Side-chain recognition between a minibinder and a peroxiredoxin

The target is a thioredoxin-dependent peroxiredoxin: MKIVTILKIGDKAPAFTLPDAAGATHKLSDYKGRQVVVYFYPKDDTPGCTTQAIDFTTARAKFKRAKTDIIGISADSMARHKKFETKHELGIILLSDEDKIAIKDFGCWVMKKLYGREYRGIERTTFLIDDKGKIKNIWHKVRVKNHVAEVLEAAKSS

The starting binder is a 72-residue miniprotein: FDPRKMSIRELLAELRPRVQGAIEYKLRNGRSPLSDAEKAHLIEAIKEAAARLGFGDDDNMMTLAQWAAFLQ

Predicted starting complex, target first:
């Protein structure tokens, strides 16, 4: 019997290697020495996902002063990320996880219902990862209002 | 349009511009362009689409769920 490990504060974050909208590869290990926000969202160019991405973009200078990078991950293609970034002038890195490897490894691929119909989807979840690659904070089932301000305060905390 | 008389592909094609247009309008103007009746019609169309999508259509279901959340 396998024991399913649920990620918690203090755990080493799962590794990933994923492309951005331009095709450049990003590894989680590239961010050692800096904090990084890794947030998972359901779908490009949908209302909550758009507001969340714009809110992070607007705050990016404050995150930079807190030595914190910002990464968004969804299962959308690189091409869809490119369109999403251009349309809303997003200033954060969006990584494409079409095969849902990181999405699953971070525990964000879950059963959901819409009007009684079951489907699998991405639970809106944010991880703050410290400069040694360990999870510092987790926000589950994120509601977008005021979320980015909360993440920024956590990033500023020691 | 009548969701019950359309293929799933046609139904999604009718929904996308209407819902995405309302989203973009709200982003620009701070308020929804949709009446309660228009929202109700779009919600019924989303329900019809969701009922016809199979378990393997998770990508479309994620989109429908985000649209439904917008419309309430």
């Amino acid at each position: 019997m396998k024991i399913v490990t649920i990620l918690k504060i203090g755990d080493k974050a799962p590794a990933f290697t994923l492309p951005d909208a331009a095709g450049a590869t990003h590894k989680l290990s590239d961010y050692k020495g800096r904090q990084v926000v890794v947030y998972f969202y359901p779908k490009d160019d949908t209302p909550g996902c758009t507001t969340q991405a714009i809110d992070f973009t607007t705050a990016r200078a404050k995150f930079k002063r807190a030595k914190t990078d910002i990464i968004g991950i969804s299962a959308d293609s690189m091409a869809r990320h490119k369109k999403f970034e251009t349309k809303h002038e997003l200033g954060i890195i969006l990584l494409s996880d079409e095969d849902k490897i990181a999405i699953k490894d971070f525990g964000c691929w879950v059963m959901k219902k819409l009007y009684g119909r079951e489907y699998r989807g991405i639970e809106r979840t944010t991880f703050l990862i410290d400069d040694k690659g360990k999870i510092k904070n987790i926000w589950h089932k994120v509601r977008v209002k005021n979320h980015v301000a909360e993440v920024l305060e956590a990033a500023k905390s020691s | 349009f009548d969701p019950r008389k359309m293929s799933i592909r046609e139904l999604l094609a009718e929904l996308r511009p209407r819902v995405q247009g309302a989203i973009e309008y709200k982003l620009r103007n701070g308020r929804s362009p949709l009446s309660d009746a228009e929202k109700a019609h779009l919600i019924e169309a989303i329900k019809e689409a969701a009922a016809r999508l199979g378990f393997g259509d998770d990508d479309n279901m994620m989109t429908l769920a985000q649209w439904a959340a917008f419309l309430q």

One side of the target's site comprises a loop bearing Pro42, Lys43, Asp45 and Thr46, and a helical stretch from Pro47 to Ile54. The other offers nonpolar surface at Trp109, Leu114, Tyr115 and Tyr119, among the basic residues Lys112, Arg117, Arg120 and Arg124. The binder's first helix lies by target Asp45 and Pro47, its second reaches Tyr115, and its third spans both sides.

All structures and outcomes here are computed predictions for this interface, not measurements. Each variant is built on and compared with the baseline, the best design so far.

Variant M62E gives a predicted gain in affinity. In the binder's third helix, Met62 rests against target Trp109, Tyr119, Gly121 and Ile122. Glutamate keeps Tyr119, meets Pro42 and Lys43, and forms a salt bridge with Lys112, while binder Thr63 gains a hydrogen bond to Lys43. A polar side chain plausibly suits these lysine-rich surroundings better than methionine does. M62E enters the baseline.

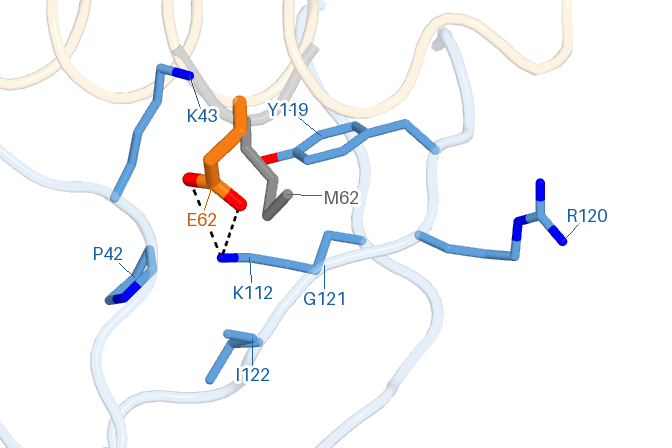
M62E, with the old side chain in gray, the new in orange, and target residues including Pro42, Lys43, Lys112 and Tyr119 in blue. These views use one predicted model apiece and draw its polar contacts as dashes; the text goes by what most predictions agree on, which may be fewer bonds.

Introducing M61L leaves predicted affinity about the same. Binder Met61 reaches from the third helix to target Leu114, Arg117 and Tyr119, whereas the shorter, branched leucine retains only Tyr119. The full reach of methionine appears dispensable, but the baseline stays as it is.

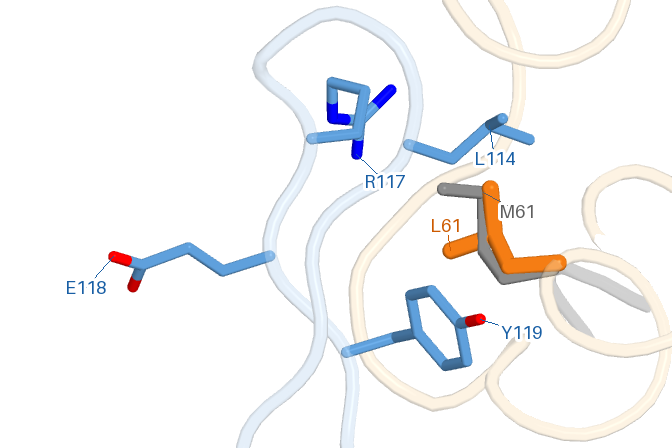
M61L beside target Leu114, Arg117 and Tyr119.

With D59S, modelled binding holds steady. Binder Asp59, also in the third helix, forms salt bridges with target Lys43 and Arg80. Serine instead hydrogen-bonds to Lys43 through both backbone and side chain, which may offset the lost charge pairing. Asp59 is retained.

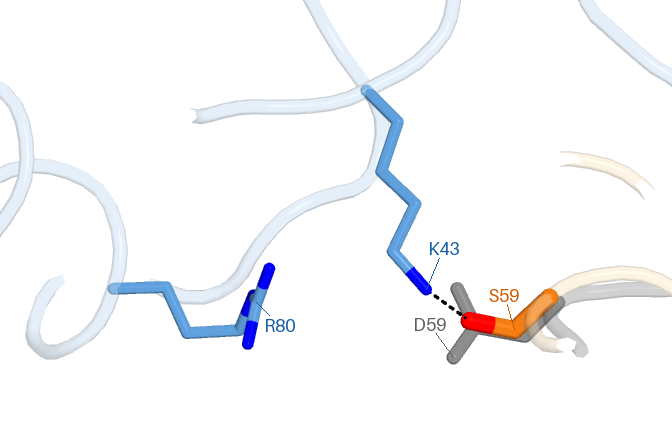
D59S with target Lys43 and Arg80.

Variant A50Y+D58Y suffers a large loss of predicted affinity. In the binder's second helix, Ala50 only grazes target Leu114 and Arg117; tyrosine presses against both and hydrogen-bonds to Arg117. Binder Tyr58 gains target Trp109 but gives up the aspartate's salt bridge and hydrogen bond to Arg120, and binder Met61 loses target Leu114. Crowding at position 50 or lost polar bonds at 58 could be responsible, and the pair is set aside.

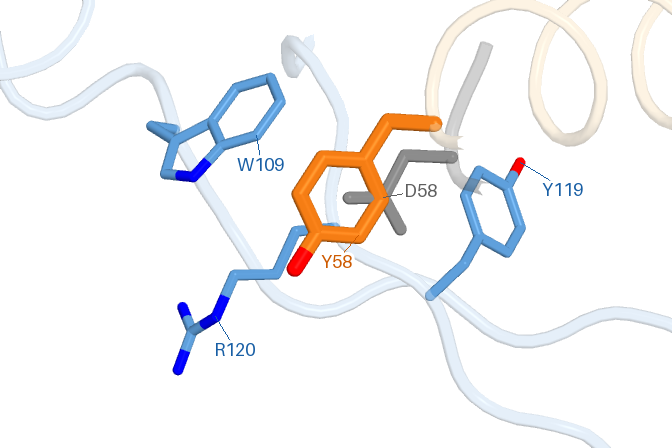
The D58Y mutation near target Trp109, Tyr119 and Arg120.

Introducing K47I+A51D sharply decreases computed affinity. Both positions lie in the binder's second helix. Isoleucine preserves the lysine's contact with target Tyr115, while Asp51 replaces the alanine's backbone hydrogen bond to target Arg117 with a salt bridge. These contacts do not readily explain so large a loss or show which mutation causes it. Neither is kept.

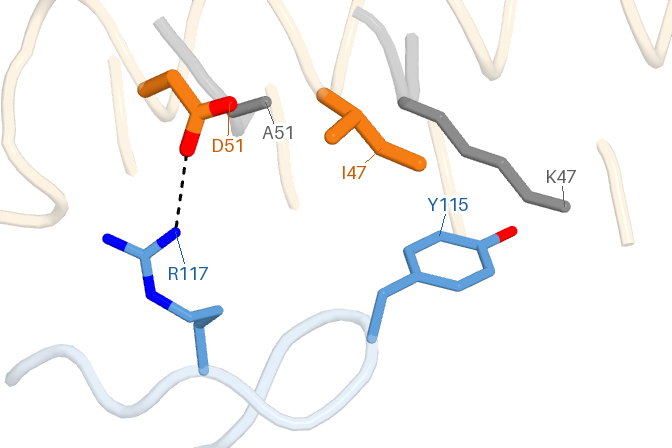
K47I+A51D with target Tyr115 and Arg117.

With G54P+D58N, predicted binding improves over the baseline. Gly54, in the binder loop after the second helix, has no stable target contact, and proline merely brushes target Arg117. Binder Asn58 still lies against target Arg120 and hydrogen-bonds to its backbone, although the salt bridge is gone, as is the hydrogen bond from binder Thr63 to target Lys43. The contacts offer no clear reason for the gain. Proline may stiffen the loop, but neither mutation can be credited alone. Both are carried forward.

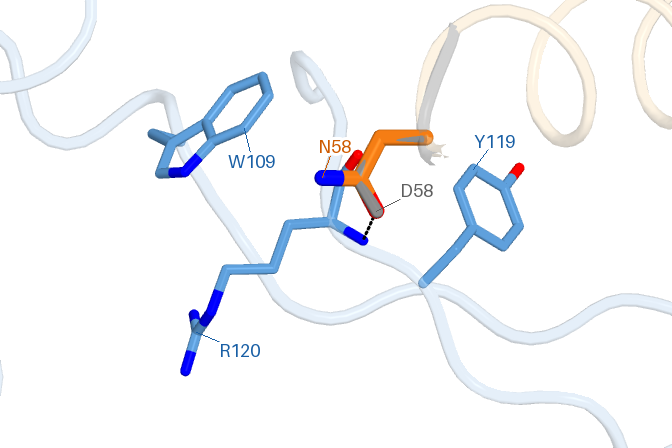
The D58N mutation beside target Trp109, Tyr119 and Arg120.

Variant Q20R is predicted to match the baseline in affinity. In the binder's first helix, Gln20 hydrogen-bonds to the backbone of target Asp45. Arginine forms a salt bridge with that aspartate but also brings positive charge near target Lys87, so attraction and repulsion may cancel. Gln20 stays.

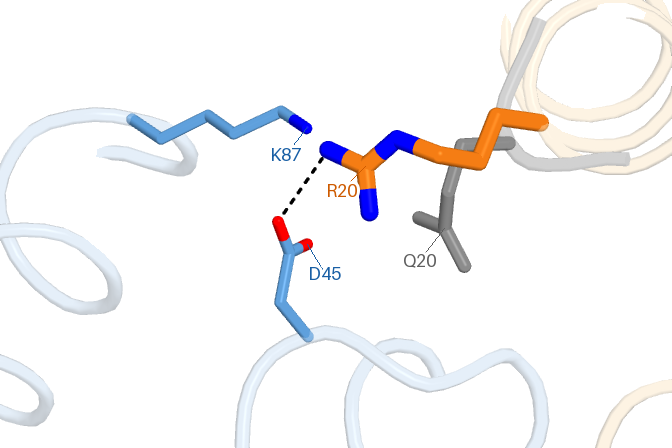
Q20R with target Asp45 and Lys87.

Introducing F55Y makes no appreciable difference to expected affinity. Either ring at this binder loop position leans on target Arg117, and the added hydroxyl finds no new partner on the target. The mutation is not adopted.

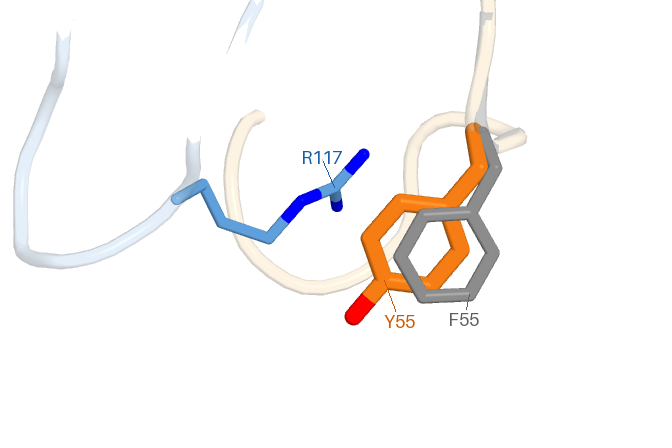
F55Y next to target Arg117.

With I43F+A50L, modelled binding deteriorates. Position 43 of the binder's second helix only skims target Tyr115, before and after. Ala50 touches target Leu114 in this baseline, and leucine extends that contact to Tyr115 and Arg117. Meanwhile, binder Met61 loses target Leu114, binder Ala68 loses target Tyr115, and a backbone hydrogen bond to Arg117 shifts from binder Ala51 to Pro54. As with A50Y, added bulk may displace neighboring contacts, though I43F could contribute. The pair is dropped.

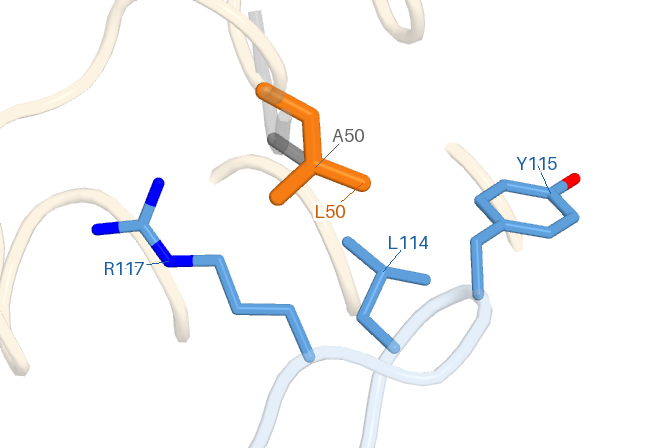
The A50L mutation among target Leu114, Tyr115 and Arg117.

Variant F55K+N58Y yields parity in predicted affinity. Lysine in the binder loop makes much lighter contact with target Arg117 than phenylalanine does. Binder Tyr58 loses the hydrogen bond to the backbone of target Arg120 but spreads across Trp109, Tyr119 and Arg120. Gains and losses may balance, and the baseline is unchanged.

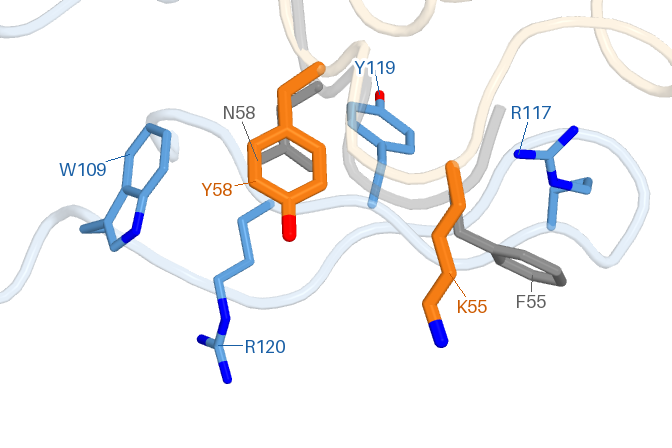
F55K+N58Y with target Trp109, Arg117, Tyr119 and Arg120.

Introducing N58Y alone leaves computed affinity essentially unchanged. The ring again trades the hydrogen bond to target Arg120 for contact with Trp109 and Tyr119. This tolerance points to A50Y as the likelier cause of the loss in A50Y+D58Y, although that pair was made on a different baseline. Binder Asn58 remains.

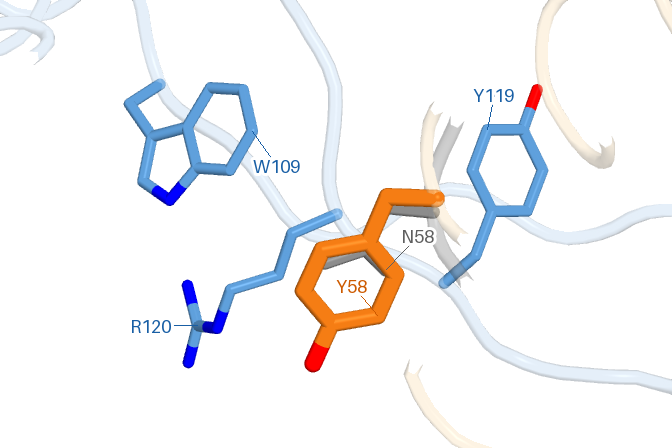
N58Y beside target Trp109, Tyr119 and Arg120.

With D59S, now made on the baseline containing G54P+D58N, predicted binding again holds steady. Hydrogen bonds replace the salt bridge to target Lys43; binder Thr63 regains its own bond to that lysine, while binder Glu62 loses touch with it. Lys43 seems to accept neutral and charged partners alike. Serine is not carried forward.

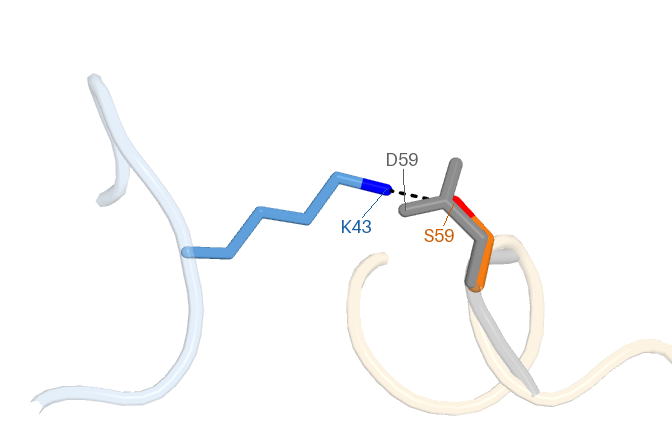
D59S next to target Lys43.

Variant I23F brings a gain in predicted affinity. In the binder's first helix, Ile23 contacts target Pro47, and phenylalanine covers both Pro47 and Thr50. Nearby, binder Leu27 now meets target Ile54. Around target Lys43, binder Asp59 and Thr63 gain hydrogen bonds as Glu62 and Thr63 lose packing contact. Aromatic faces pair well with proline rings, and broader coverage of the target helix is a likely source of the benefit. I23F joins the baseline.

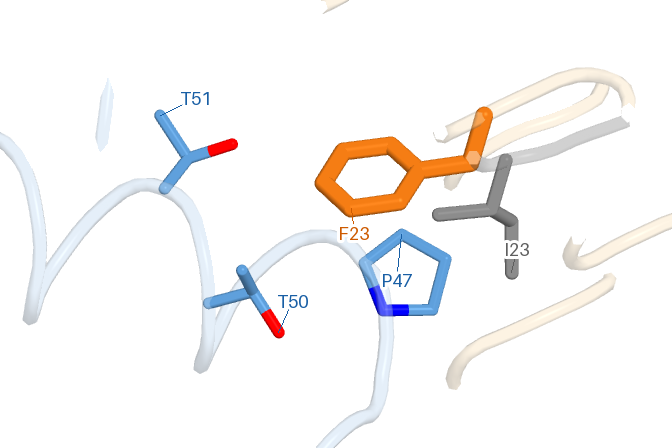
I23F with target Pro47, Thr50 and Thr51.

Introducing F55R+M61V leaves modelled affinity about where it was. Binder Phe55 has only marginal contact with target Arg117 in this baseline, as does its replacement. Binder Val61 preserves the methionine's contacts with target Leu114, Arg117 and Tyr119, suggesting that a smaller hydrophobic residue suffices. Neither mutation is retained.

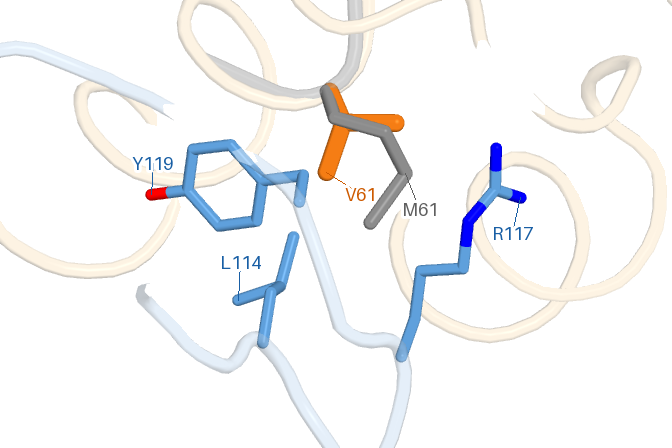
The M61V mutation near target Leu114, Arg117 and Tyr119.

With Q66E, expected binding stays level with the baseline. Gln66, in the binder's third helix, touches target Pro42 and Thr46 and hydrogen-bonds to Arg124. Glutamate loses Pro42 but forms a salt bridge with Arg124 and hydrogen bonds to Thr46 and the backbone of Gly48 and Cys49. The cost of stripping water from a carboxylate may absorb the benefit of this richer network. Gln66 is kept.

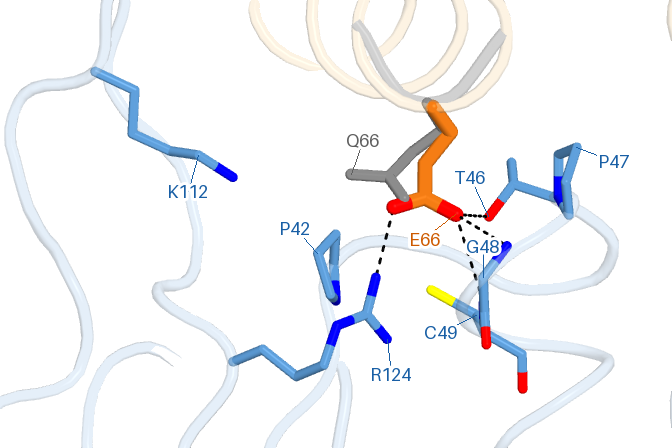
Q66E among target Pro42, Thr46, Gly48, Cys49 and Arg124.

Variant P54Q shows no clear change in predicted affinity. Like proline, glutamine at this binder loop position makes only glancing contact with target Arg117. Proline's rigid ring therefore seems unnecessary for preserving the gain from G54P+D58N, which could stem from replacing glycine, from Asn58, or from both. Pro54 stays.

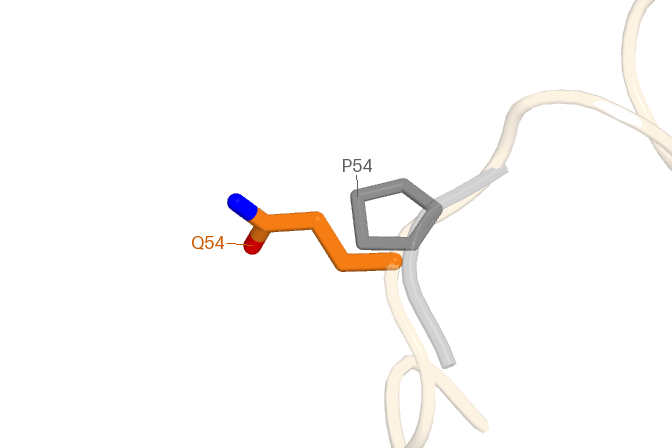
P54Q, with no target residue close enough to be drawn.

Introducing A51S+F55K has little effect on computed affinity. Binder Ser51 keeps the backbone hydrogen bond to target Arg117, which requires no particular side chain, and binder position 55 remains at the fringe of that arginine. The baseline is retained.

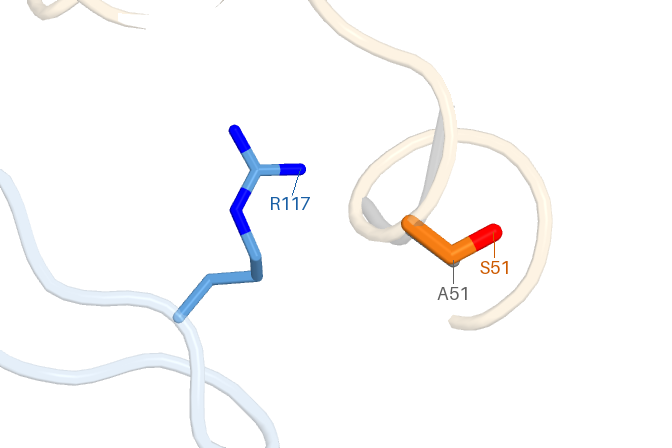
The A51S mutation beside target Arg117.

With E62S, predicted binding holds steady. Binder Glu62 contacts target Pro42, hydrogen-bonds to Tyr119 and pairs with Lys112, whereas serine scarcely reaches Tyr119, Arg120 and Gly121. Binder Asp59 and Thr63 also lose hydrogen bonds to target Lys43. The Lys112 salt bridge thus appears dispensable, and the benefit of M62E may owe more to removing methionine from a polar setting than to adding charge. Glu62 remains.

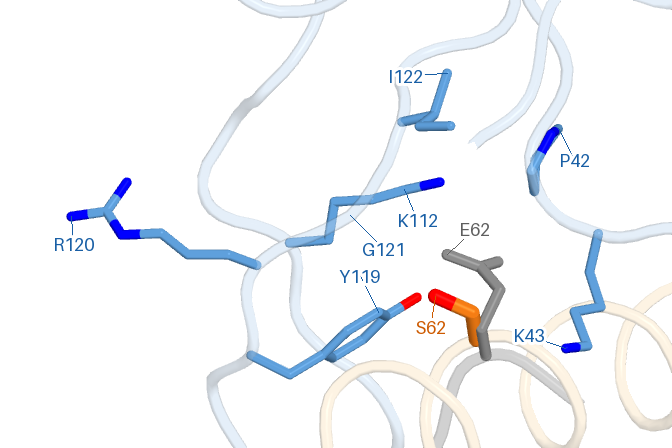
E62S with target Pro42, Lys43, Lys112, Tyr119, Arg120 and Gly121.

The best design of the series is I23F+G54P+D58N+M62E. Its predicted binding is far better than that of the starting binder, and its interface is modelled with confidence.

Its sequence is: FDPRKMSIRELLAELRPRVQGAFEYKLRNGRSPLSDAEKAHLIEAIKEAAARLPFGDNDNMETLAQWAAFLQ

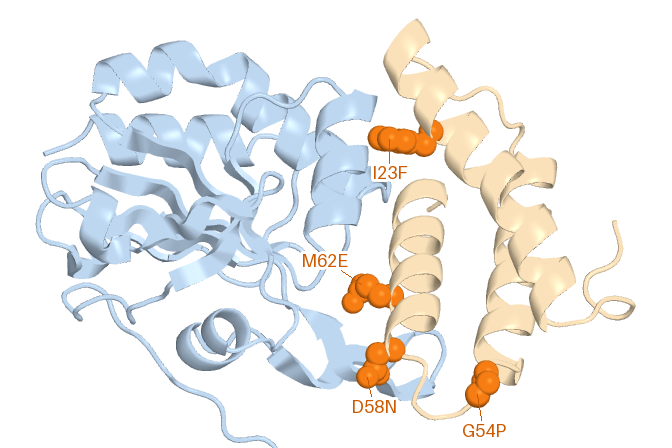
The final complex, with the target in pale blue, the binder in pale orange, and side chains that differ from the start as orange spheres.

Against this target, the predictions favor broad nonpolar coverage of the helix bearing Pro47. An aromatic ring at binder position 23 covers target Pro47 and Thr50, supported by binder Trp67 and Phe70 on Pro47 and binder Leu27 on Ile54. Across the site, binder Met61 and Ala65 meet target Leu114, while binder Lys47 and Ala68 meet Tyr115. Methionine, leucine and valine all serve at position 61.

Near the target's basic residues, the predictions favor polar partners without requiring negative charge. Binder position 62 accepts glutamate or serine, with methionine less suitable; 59 accepts aspartate or serine, and 66 glutamine or glutamate. Asparagine or tyrosine serves at 58, and proline or glutamine at 54, while position 55 tolerates aromatic and basic residues alike. An extra salt bridge is no assurance of a predicted gain.

The binder's second helix calls for the most restraint. Its backbone hydrogen-bonds to target Arg117, and the predictions favor keeping the side chains there small: alanine at 50, and alanine or serine at 51. Bulk at 50 and the combination K47I+A51D are best avoided, with the caution that the evidence against both comes from paired mutations.